Nanobody design against a cytosolic protein from Tumebacillus

Target: cytosolic protein from Tumebacillus (the sequence may be one domain of it): MPRHIYNESYEECRSRFVTLVTDYCQYDLVVNYTSHFYGKALILHVQTKRFGVFDIHEVRDLQLLCDKLGIANLEDAQIVSDYLEDVMPTVYKTHEI
Binder: nanobody, starting sequence, numbered sequentially along the chain: QVQLVESGGGLVQAGGSLRLSCAASGRILKIYAAGWFRQAPGKEREFVAVVLWIDGDADYAHSVKGRFTISRDNAKNTVYLQMNSLKPEDTAVYYCAVDAKDIDGKYGVYWGQGTQVTVSS

Here is the predicted structure of the unmutated complex.
Amino acid sequence: MPRHIYNESYEECRSRFVTLVTDYCQYDLVVNYTSHFYGKALILHVQTKRFGVFDIHEVRDLQLLCDKLGIANLEDAQIVSDYLEDVMPTVYKTHEI
Amino acid sequence: QVQLVESGGGLVQAGGSLRLSCAASGRILKIYAAGWFRQAPGKEREFVAVVLWIDGDADYAHSVKGRFTISRDNAKNTVYLQMNSLKPEDTAVYYCAVDAKDIDGKYGVYWGQGTQVTVSS
């Protein structure tokens, strides 16, 4: 066992790749539906190389999206939020209810 | 309010097919996703299938993959479960669930009352 590996596992999961284009810029996002974050999704913003772990309530928080993903402004954050709500509903994760 | 009505359950021979329907009605502003769950006697409720409303993307429990197909009709606010190659192990009460925003802007997961599926050998 390699030194410094405390825990390791393998997971097959789905990822969603999307490009959103606003009046201000382009957002390439990856939404990874992993079980490692206890019902939250891993979301990567390719252009800023920033990522966060979000549940459905957190994706509705526009300031949090700006802060964690480097979204350019609140108008763009609203567009990103509306998209994320469509692809991260609670029922999609209901096997954890 | 929001109401879910399941239909299409019943008794069927092993190897047969059934199609379940679940219609959502009432004070709905937007549906985000719908799913099917099932509970056999003496067992915990388990996930069967889920579909995203925006594009129809679907996912399945391993035990039903390749045999069951979930779909939705956006215009009718209805989700379907086509169940093929049924096995006695599929015998359960099947529940639909819908993730929606009501007209007051409140988010919720709404459940149907369930429909019995019985697969005889």
């Amino acid at each position: 066992m390699p030194r410094h590996i405390y825990n390791e596992s393998y997971e097959e999961c789905r990822s969603r790749f999307v490009t959103l284009v606003t009046d201000y810029c382009q957002y390439d996002l990856v939404v990874n539906y992993t079980s490692h974050f206890y019902g939250k999704a891993l979301i990567l913003h390719v252009q800023t190389k920033r990522f966060g772990v979000f549940d459905i309530h957190e994706v509705r928080d526009l300031q949090l999206l700006c802060d964690k993903l480097g979204i350019a402004n609140l108008e763009d954050a609203q567009i990103v939020s509306d998209y994320l709500e469509d692809v991260m509903p609670t029922v999609y994760k209901t096997h954890e209810i | 309010q929001v109401q879910l009505v399941e239909s299409g359950g019943g008794l069927v021979q092993a190897g047969g097919s059934l199609r379940l329907s679940c219609a959502a009605s009432g004070r709905i502003l937007k549906i985000y996703a719908a799913g099917w769950f099932r509970q056999a006697p003496g067992k915990e409720r388990e996930f069967v299938a889920v579909v995203l409303w925006i594009d129809g993307d679907a996912d399945y429990a391993h035990s039903v993959k390749g045999r069951f197909t979930i779909s939705r009709d956006n215009a009718k606010n209805t989700v379907y479960l086509q169940m093929n190659s049924l096995k006695p192990e599929d015998t359960a009460v099947y529940y639909c669930a819908v993730d929606a925003k009501d007209i007051d802007g409140k988010y919720g997961v709404y459940w149907g009352q369930g429909t019995q599926v019985t697969v005889s050998s």

Every structure and effect described here is computed by a structural model, not measured; treat each one as a likely but unverified prediction.

1. Ala58 sits in CDR2 of the nanobody. What does the mutation Ala58→Ile do to the parent sequence, here the starting design? Prediction: strongly deleterious, so the parent sequence stays as it is. Before the mutation, the backbone of residue 58 makes a hydrogen bond to the target's Arg14. With isoleucine the model cannot place the residue reliably, so no new contact can be read. A likely reason is size: isoleucine is much bulkier than alanine and may not fit where the chain runs this close to the target.

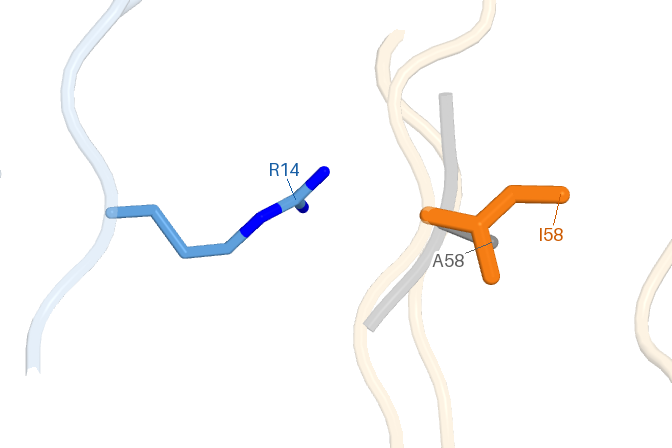
Close-up of Ala58→Ile with the target's Arg14; the old side chain is gray, the new one orange and the target residue blue. Only one of the repeated predictions is pictured each time, with dashes for its possible hydrogen bonds; the text follows the consensus of the predictions, so the two can differ.

2. Asp55, also in CDR2, faces the target's Arg16. Can a small polar side chain replace it, as in Asp55→Ser? Prediction: affinity is much lower, and the mutation is not kept. In the parent sequence Asp55 forms a salt bridge with Arg16. Serine is polar but carries no charge, so it cannot form that salt bridge, and the model finds no dependable position for it. The loss of a negative charge opposite an arginine probably accounts for much of the drop.

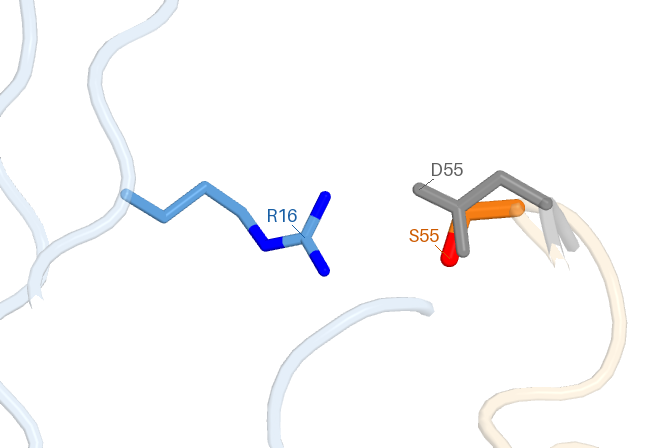
Close-up of Asp55→Ser with the target's Arg16.

3. Leu52 is a hydrophobic residue in CDR2. How much does its side chain matter if Leu52→Gly removes it? Prediction: the modelled interface deteriorates badly, and leucine stays. Leu52 rests against Pro89 and Tyr92 of the target. Glycine has no side chain with which to cover them, and its placement in the model is uncertain. The simplest inference is that this part of the interface needs a hydrophobic side chain to fill it.

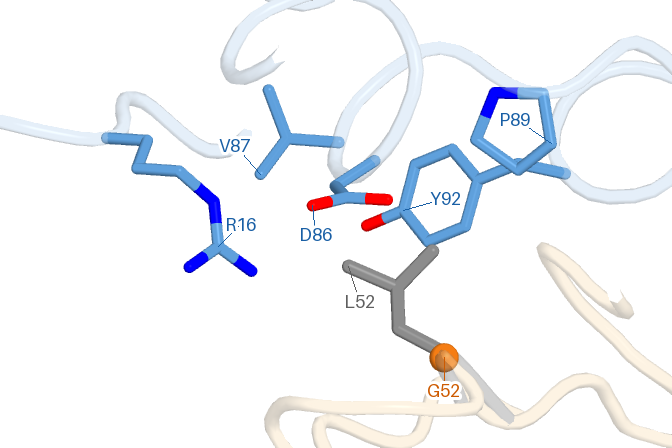
Close-up of Leu52→Gly with the target's Arg16, Asp86, Val87, Pro89 and Tyr92.

4. Two mutations are made together: Ala33→Gly in CDR1 and Asp57→Tyr in CDR2. Does the pair help, harm or do little? Prediction: roughly neutral, so the parent sequence is not replaced. Ala33 touches Pro89 of the target, whereas Gly33 makes only marginal contact with Thr90 and Val91. Asp57 forms salt bridges with Arg14 and Arg16, whereas Tyr57 lies against Arg14 without them. The nanobody also settles in a shifted position: Phe47 gains contact with Tyr92, while Leu52 and Asp99 lose theirs with Pro89, and the backbone bond from Ala58 to Arg14 disappears. These contacts show more losses than gains, so they do not explain the even result, and the two mutations cannot be judged separately.

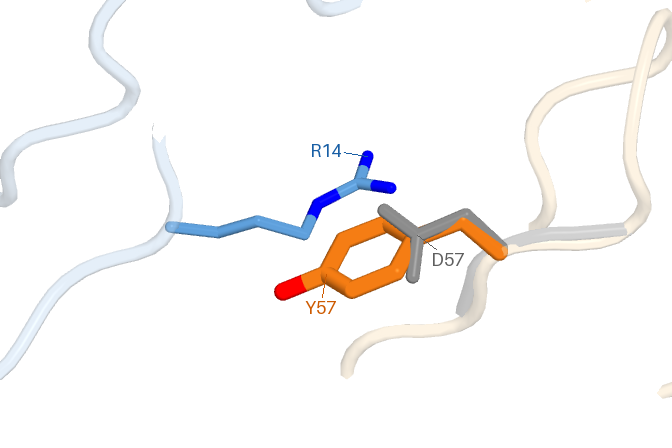
Close-up of Asp57→Tyr with the target's Arg14.

5. What if position 57 receives a positive charge instead, through Asp57→Arg alone? Prediction: strongly deleterious; aspartate remains in the parent sequence. Asp57 pairs with two target arginines, Arg14 and Arg16. An arginine here reverses the charge, and the model gives no trustworthy pose for it. Repulsion between like charges is the likely cause, which also fits the milder result when uncharged tyrosine was placed here alongside Ala33→Gly.

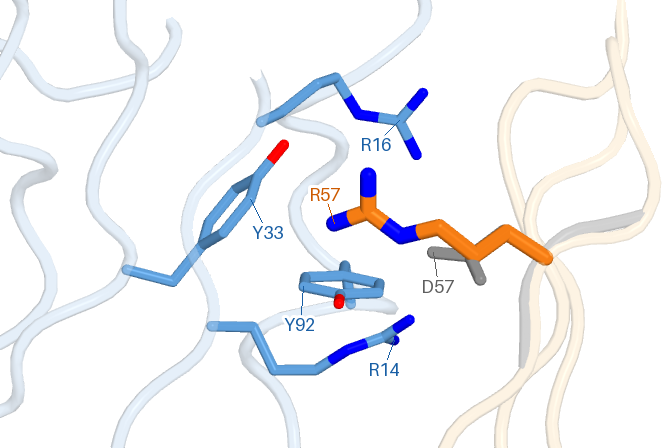
Close-up of Asp57→Arg with the target's Arg14, Arg16, Tyr33 and Tyr92.

6. This step combines Asp59→Trp in CDR2 with Tyr107→Asp in CDR3. How does the interface respond to a large ring at one site and an acid at the other? Prediction: deleterious, and neither mutation is carried forward. In the parent sequence Asp59 lies against the target's Arg14, while Tyr107 covers Arg60 and Glu85 and hydrogen-bonds to Glu85. Neither new side chain is placed with confidence. Asp107 could bring a negative charge near the acidic Glu85, a plausible source of trouble, but the pair does not reveal which mutation does the harm.

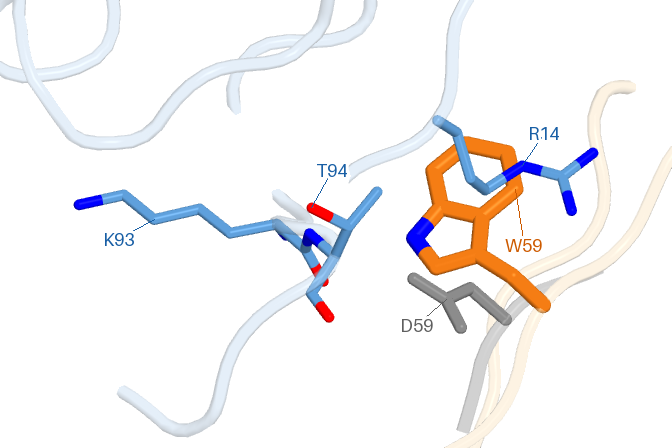
Close-up of Asp59→Trp with the target's Arg14, Lys93 and Thr94.

7. Tyr32 belongs to CDR1. Would a smaller, purely aliphatic side chain serve as well, as in Tyr32→Val? Prediction: affinity is lower, so tyrosine is retained. Tyr32 lies against the target's Glu85, and the model cannot say with confidence where Val32 would go. Valine is smaller and has neither the ring nor the hydroxyl of tyrosine, so it probably covers less of the target surface.

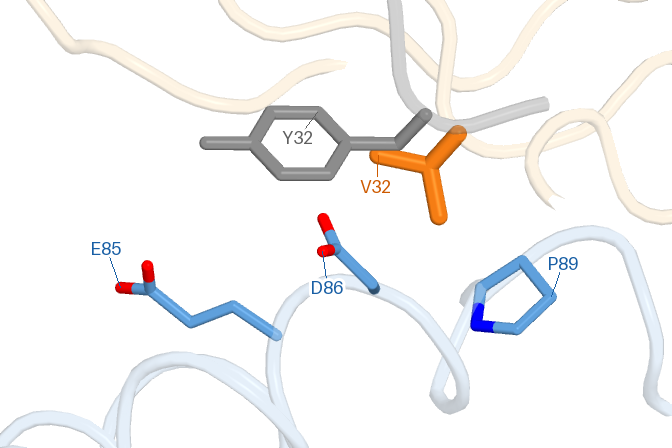
Close-up of Tyr32→Val with the target's Glu85, Asp86 and Pro89.

8. Asp99 sits in CDR3 and hydrogen-bonds to the target. What changes when the acid is kept but lengthened, in Asp99→Glu? Prediction: highly beneficial, and Glu99 enters the parent sequence. Both side chains touch Pro89, Thr90 and Val91 and hydrogen-bond to the backbone of Thr90 and Val91; the aspartate's further bond to Thr90 itself is lost. Elsewhere, Asp59 gains a salt bridge with Arg14 and a hydrogen bond to His95, and Asp57 gains a hydrogen bond to Tyr92. In exchange, Asp57 loses its salt bridge with Arg16, Ala58 its backbone bond to Arg14, and Tyr107 its bond to Glu85. Since the contacts at position 99 hardly change, the large gain may come partly from the new contacts around position 59.

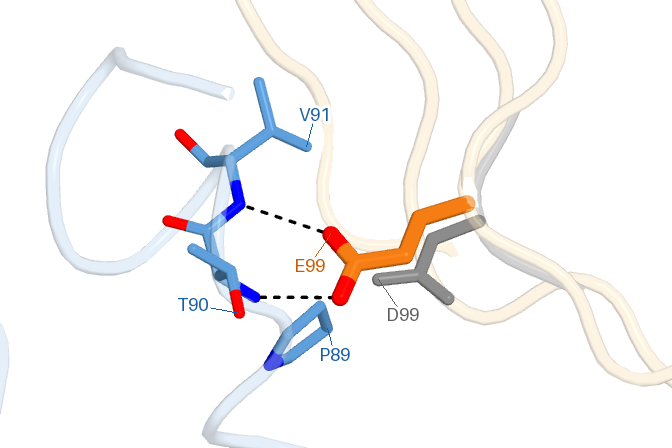
Close-up of Asp99→Glu with the target's Pro89, Thr90 and Val91.

9. In the parent sequence with Glu99, Tyr32 touches both Glu85 and Pro89 of the target. Can CDR1 do without that side chain, as in Tyr32→Gly? Prediction: strongly deleterious, and the mutation is dropped. Gly32 keeps only faint contact with Asp86 and Pro89. Tyr107 does gain contact with Glu85, but this evidently does not make up the difference. Losing the whole aromatic side chain is the probable reason.

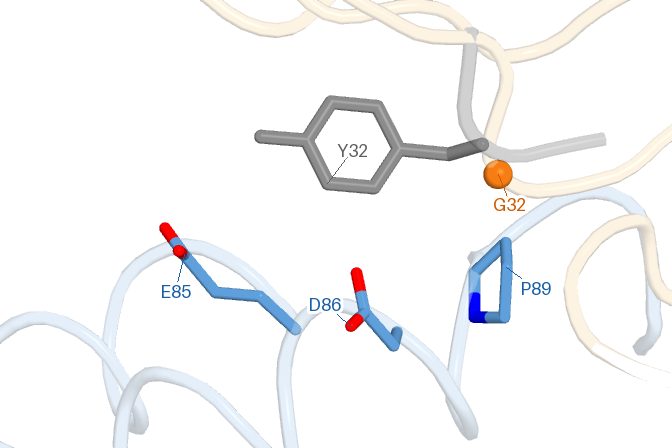
Close-up of Tyr32→Gly with the target's Glu85, Asp86 and Pro89.

10. Val109, in CDR3, touches the target's Ile97. What does a larger aromatic side chain do there, in Val109→Phe? Prediction: beneficial, and Phe109 joins Glu99 in the parent sequence. The phenylalanine still covers Ile97 and now reaches Thr90 as well, while Tyr107 gains contact with His57. The likely advantage is a larger hydrophobic surface against a site that can accommodate it.

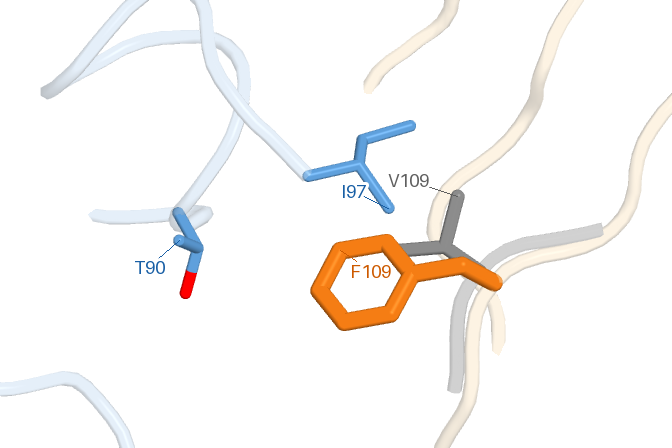
Close-up of Val109→Phe with the target's Thr90 and Ile97.

11. Tyr107, in CDR3, now lies against the target's Ile56 and His57. Is a still larger aromatic residue welcome, as in Tyr107→Trp? Prediction: predicted affinity is much lower, and tyrosine stays. The model offers no reliable position for Trp107, so its contacts are unknown. Tryptophan keeps aromatic character but is bulkier, which suggests that the space here is limited.

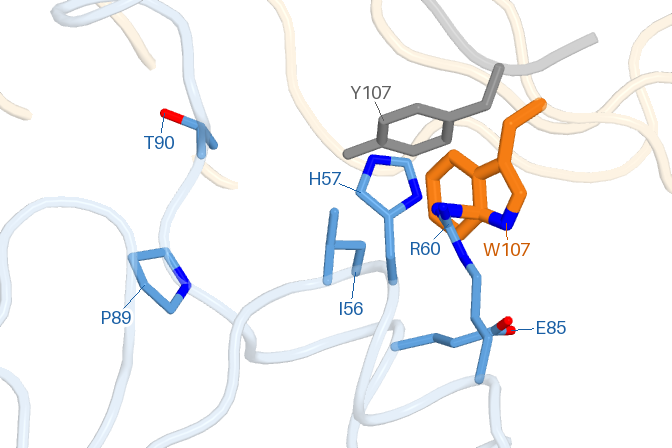
Close-up of Tyr107→Trp with the target's Ile56, His57, Arg60, Glu85, Pro89 and Thr90.

12. Two tyrosines are replaced at once, by Tyr32→Gly in CDR1 and Tyr107→Ile in CDR3. What becomes of the interface? Prediction: it deteriorates severely, and both tyrosines are kept. Tyr32 touches Glu85 and Pro89 and hydrogen-bonds to Glu85; Tyr107 covers Ile56 and His57. Neither replacement is placed confidently. Tyr32→Gly was already strongly harmful alone in an earlier parent sequence, so the loss of that ring may be enough to explain the result, and the share of Tyr107→Ile stays unknown.

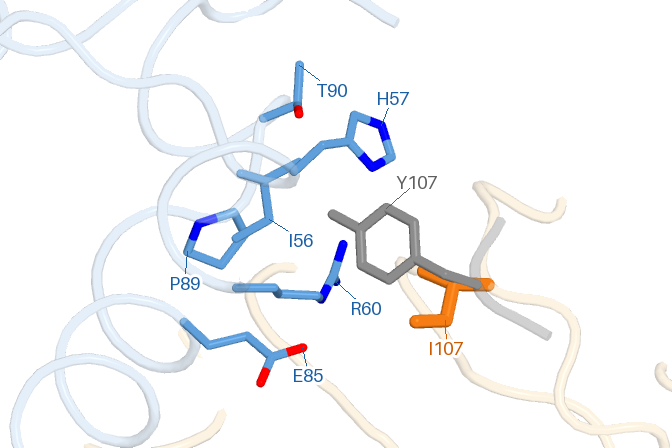
Close-up of Tyr107→Ile with the target's Ile56, His57, Arg60, Glu85, Pro89 and Thr90.

13. Two CDR2 mutations are paired: Ile54→Tyr and Asp59→Gln. What happens when one site gains a ring and the other gives up its charge? Prediction: the modelled interface improves, and both mutations enter the parent sequence. Ile54 touches only Asp86, whereas Tyr54 also covers Tyr83 and Val87. Asp59 has a salt bridge with Arg14 and a hydrogen bond to His95. Gln59 loses the salt bridge but still touches Arg14, keeps the bond to His95 and adds one to the backbone of Tyr92. Val50 also gains contact with His95, while Tyr32 loses its hydrogen bond to Glu85. The wider contact at both sites probably contributes, though the benefit cannot be divided between them.

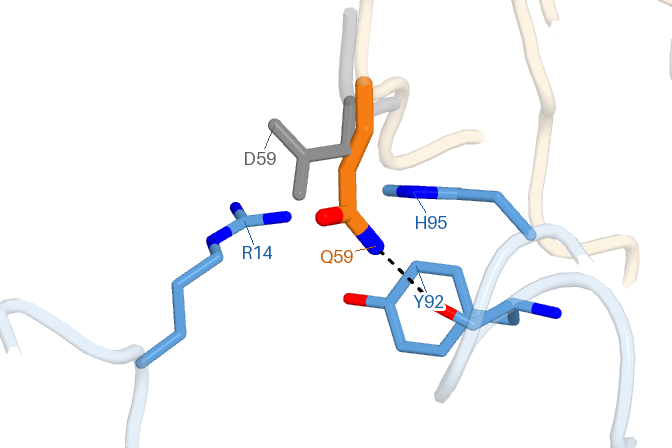
Close-up of Asp59→Gln with the target's Arg14, Tyr92 and His95.

14. With Tyr54 and Gln59 in place, is Tyr32 still needed, or is Tyr32→Gly now tolerated? Prediction: strongly deleterious once more, so Tyr32 remains. The tyrosine touches Glu85 and Pro89; the glycine holds no lasting contact with the target. The nanobody shifts on the target, and Val50 loses its contact with His95. The new CDR2 side chains do not appear to compensate for the missing ring.

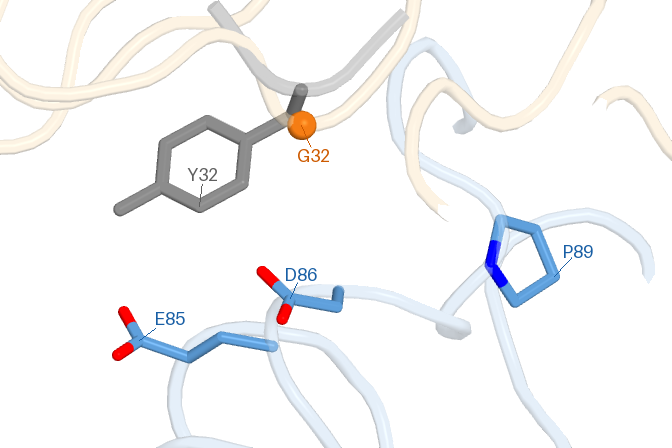
Close-up of Tyr32→Gly with the target's Glu85, Asp86 and Pro89.

15. Lys101, in CDR3, lies between opposite influences: the target's Glu85 attracts it, while Arg60 carries a like charge nearby. Does removing the charge, through Lys101→Gln, bring relief or loss? Prediction: a large loss of affinity, and lysine stays. Lys101 forms a salt bridge with Glu85, which uncharged glutamine cannot do, and the model does not place Gln101 securely. The attraction to Glu85 seems to outweigh any repulsion from Arg60.

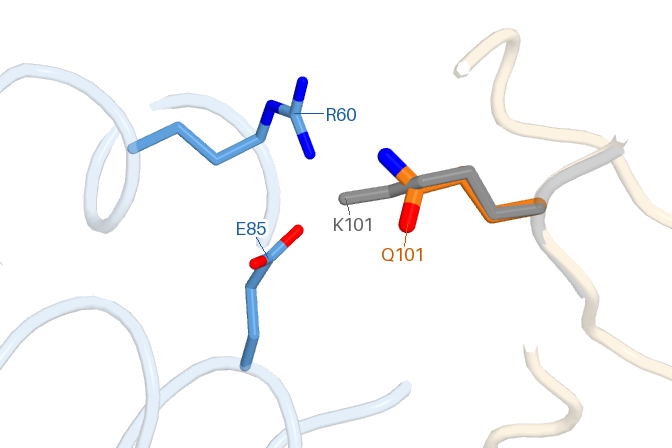
Close-up of Lys101→Gln with the target's Arg60 and Glu85.

16. Leu29 is in CDR1 but has no stable contact with the target. Is it therefore free to change, as in Leu29→Ser? Prediction: deleterious, so leucine is kept. Serine makes no stable contact either. The one recorded difference is at Phe109, which exchanges contact with Thr90 for contact with Val91. The contacts do not explain the drop; they only warn that a residue away from the target can still matter.

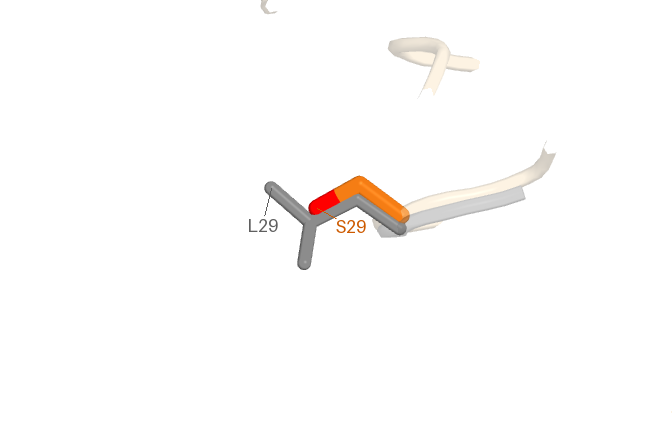
Close-up of Leu29→Ser, with no target residue close enough to be drawn.

17. Does position 99 need an acid, or can another polar side chain take over, as in Glu99→His? Prediction: strongly deleterious, and Glu99 stays. It touches Pro89, Thr90 and Val91 and hydrogen-bonds to Thr90 and to the backbone of Thr90 and Val91. Histidine can form hydrogen bonds too, but it is not acidic and has a different shape, and its pose is uncertain. Loss of the acidic group is the likeliest reason.

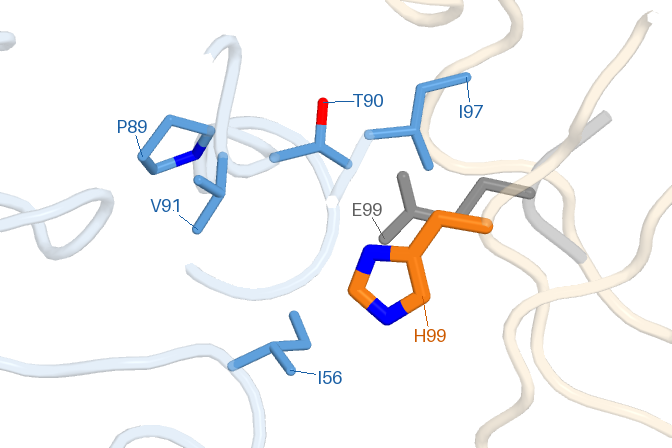
Close-up of Glu99→His with the target's Ile56, Pro89, Thr90, Val91 and Ile97.

18. The pair Tyr32→Gly and Tyr107→Ile returns, now in the parent sequence with Tyr54 and Gln59. Does the changed CDR2 make it acceptable? Prediction: no; it is again strongly deleterious, and the parent sequence is unchanged. Tyr32 touches Glu85 and Pro89, and Tyr107 touches Ile56 and His57, while the replacements have no dependable placement. Tyr32→Gly alone is strongly harmful in this same parent sequence, so the effect of Tyr107→Ile still cannot be isolated.

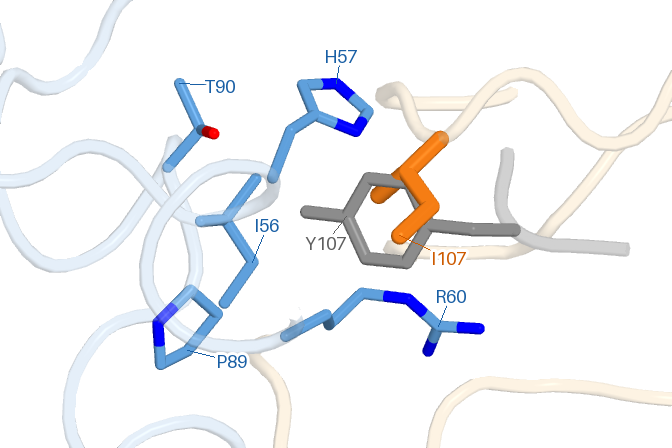
Close-up of Tyr107→Ile with the target's Ile56, His57, Arg60, Pro89 and Thr90.

The overall best design is the starting sequence with Asp99→Glu, Val109→Phe, Ile54→Tyr and Asp59→Gln. Its affinity is predicted to be far higher than that of the starting design.

Final nanobody sequence: QVQLVESGGGLVQAGGSLRLSCAASGRILKIYAAGWFRQAPGKEREFVAVVLWYDGDAQYAHSVKGRFTISRDNAKNTVYLQMNSLKPEDTAVYYCAVEAKDIDGKYGFYWGQGTQVTVSS

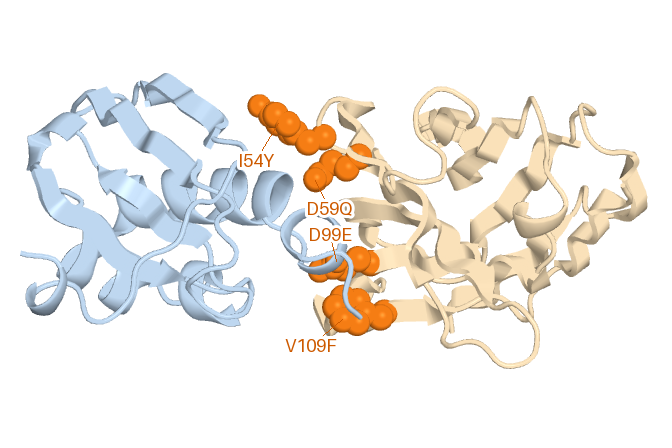
The whole final complex, with the target pale blue, the binder pale orange and the side chains that differ from the start shown as orange spheres.

What this target wants from a binder

The predictions favor a nanobody that matches charge at the edges of the site and covers its hydrophobic and aromatic residues in between. Near the target's Arg14 and Arg16, they favor acids at positions 55 and 57. Serine at 55 and arginine at 57 are both predicted to be very costly, although tyrosine at 57 was about neutral alongside Ala33→Gly. Near Glu85, Lys101 should keep its positive charge.

At position 99 the best choice is glutamate: an acid that bonds to Thr90 and Val91, with aspartate weaker and histidine much worse. Leu52 should stay hydrophobic against Pro89 and Tyr92, and phenylalanine at 109 is favored over valine for covering Thr90 and Ile97. Tyr32 is best left alone, since valine and glycine both weaken the modelled interface. Tyr107 also looks valuable, but only the change to tryptophan was tested by itself.

Tyrosine at 54 and glutamine at 59 are favored as a pair, without proof that each helps. Added bulk needs care: it is predicted to help at 109 but to hurt at 58 and 107. Finally, Leu29 shows that lacking contact with the target does not make a residue safe to change.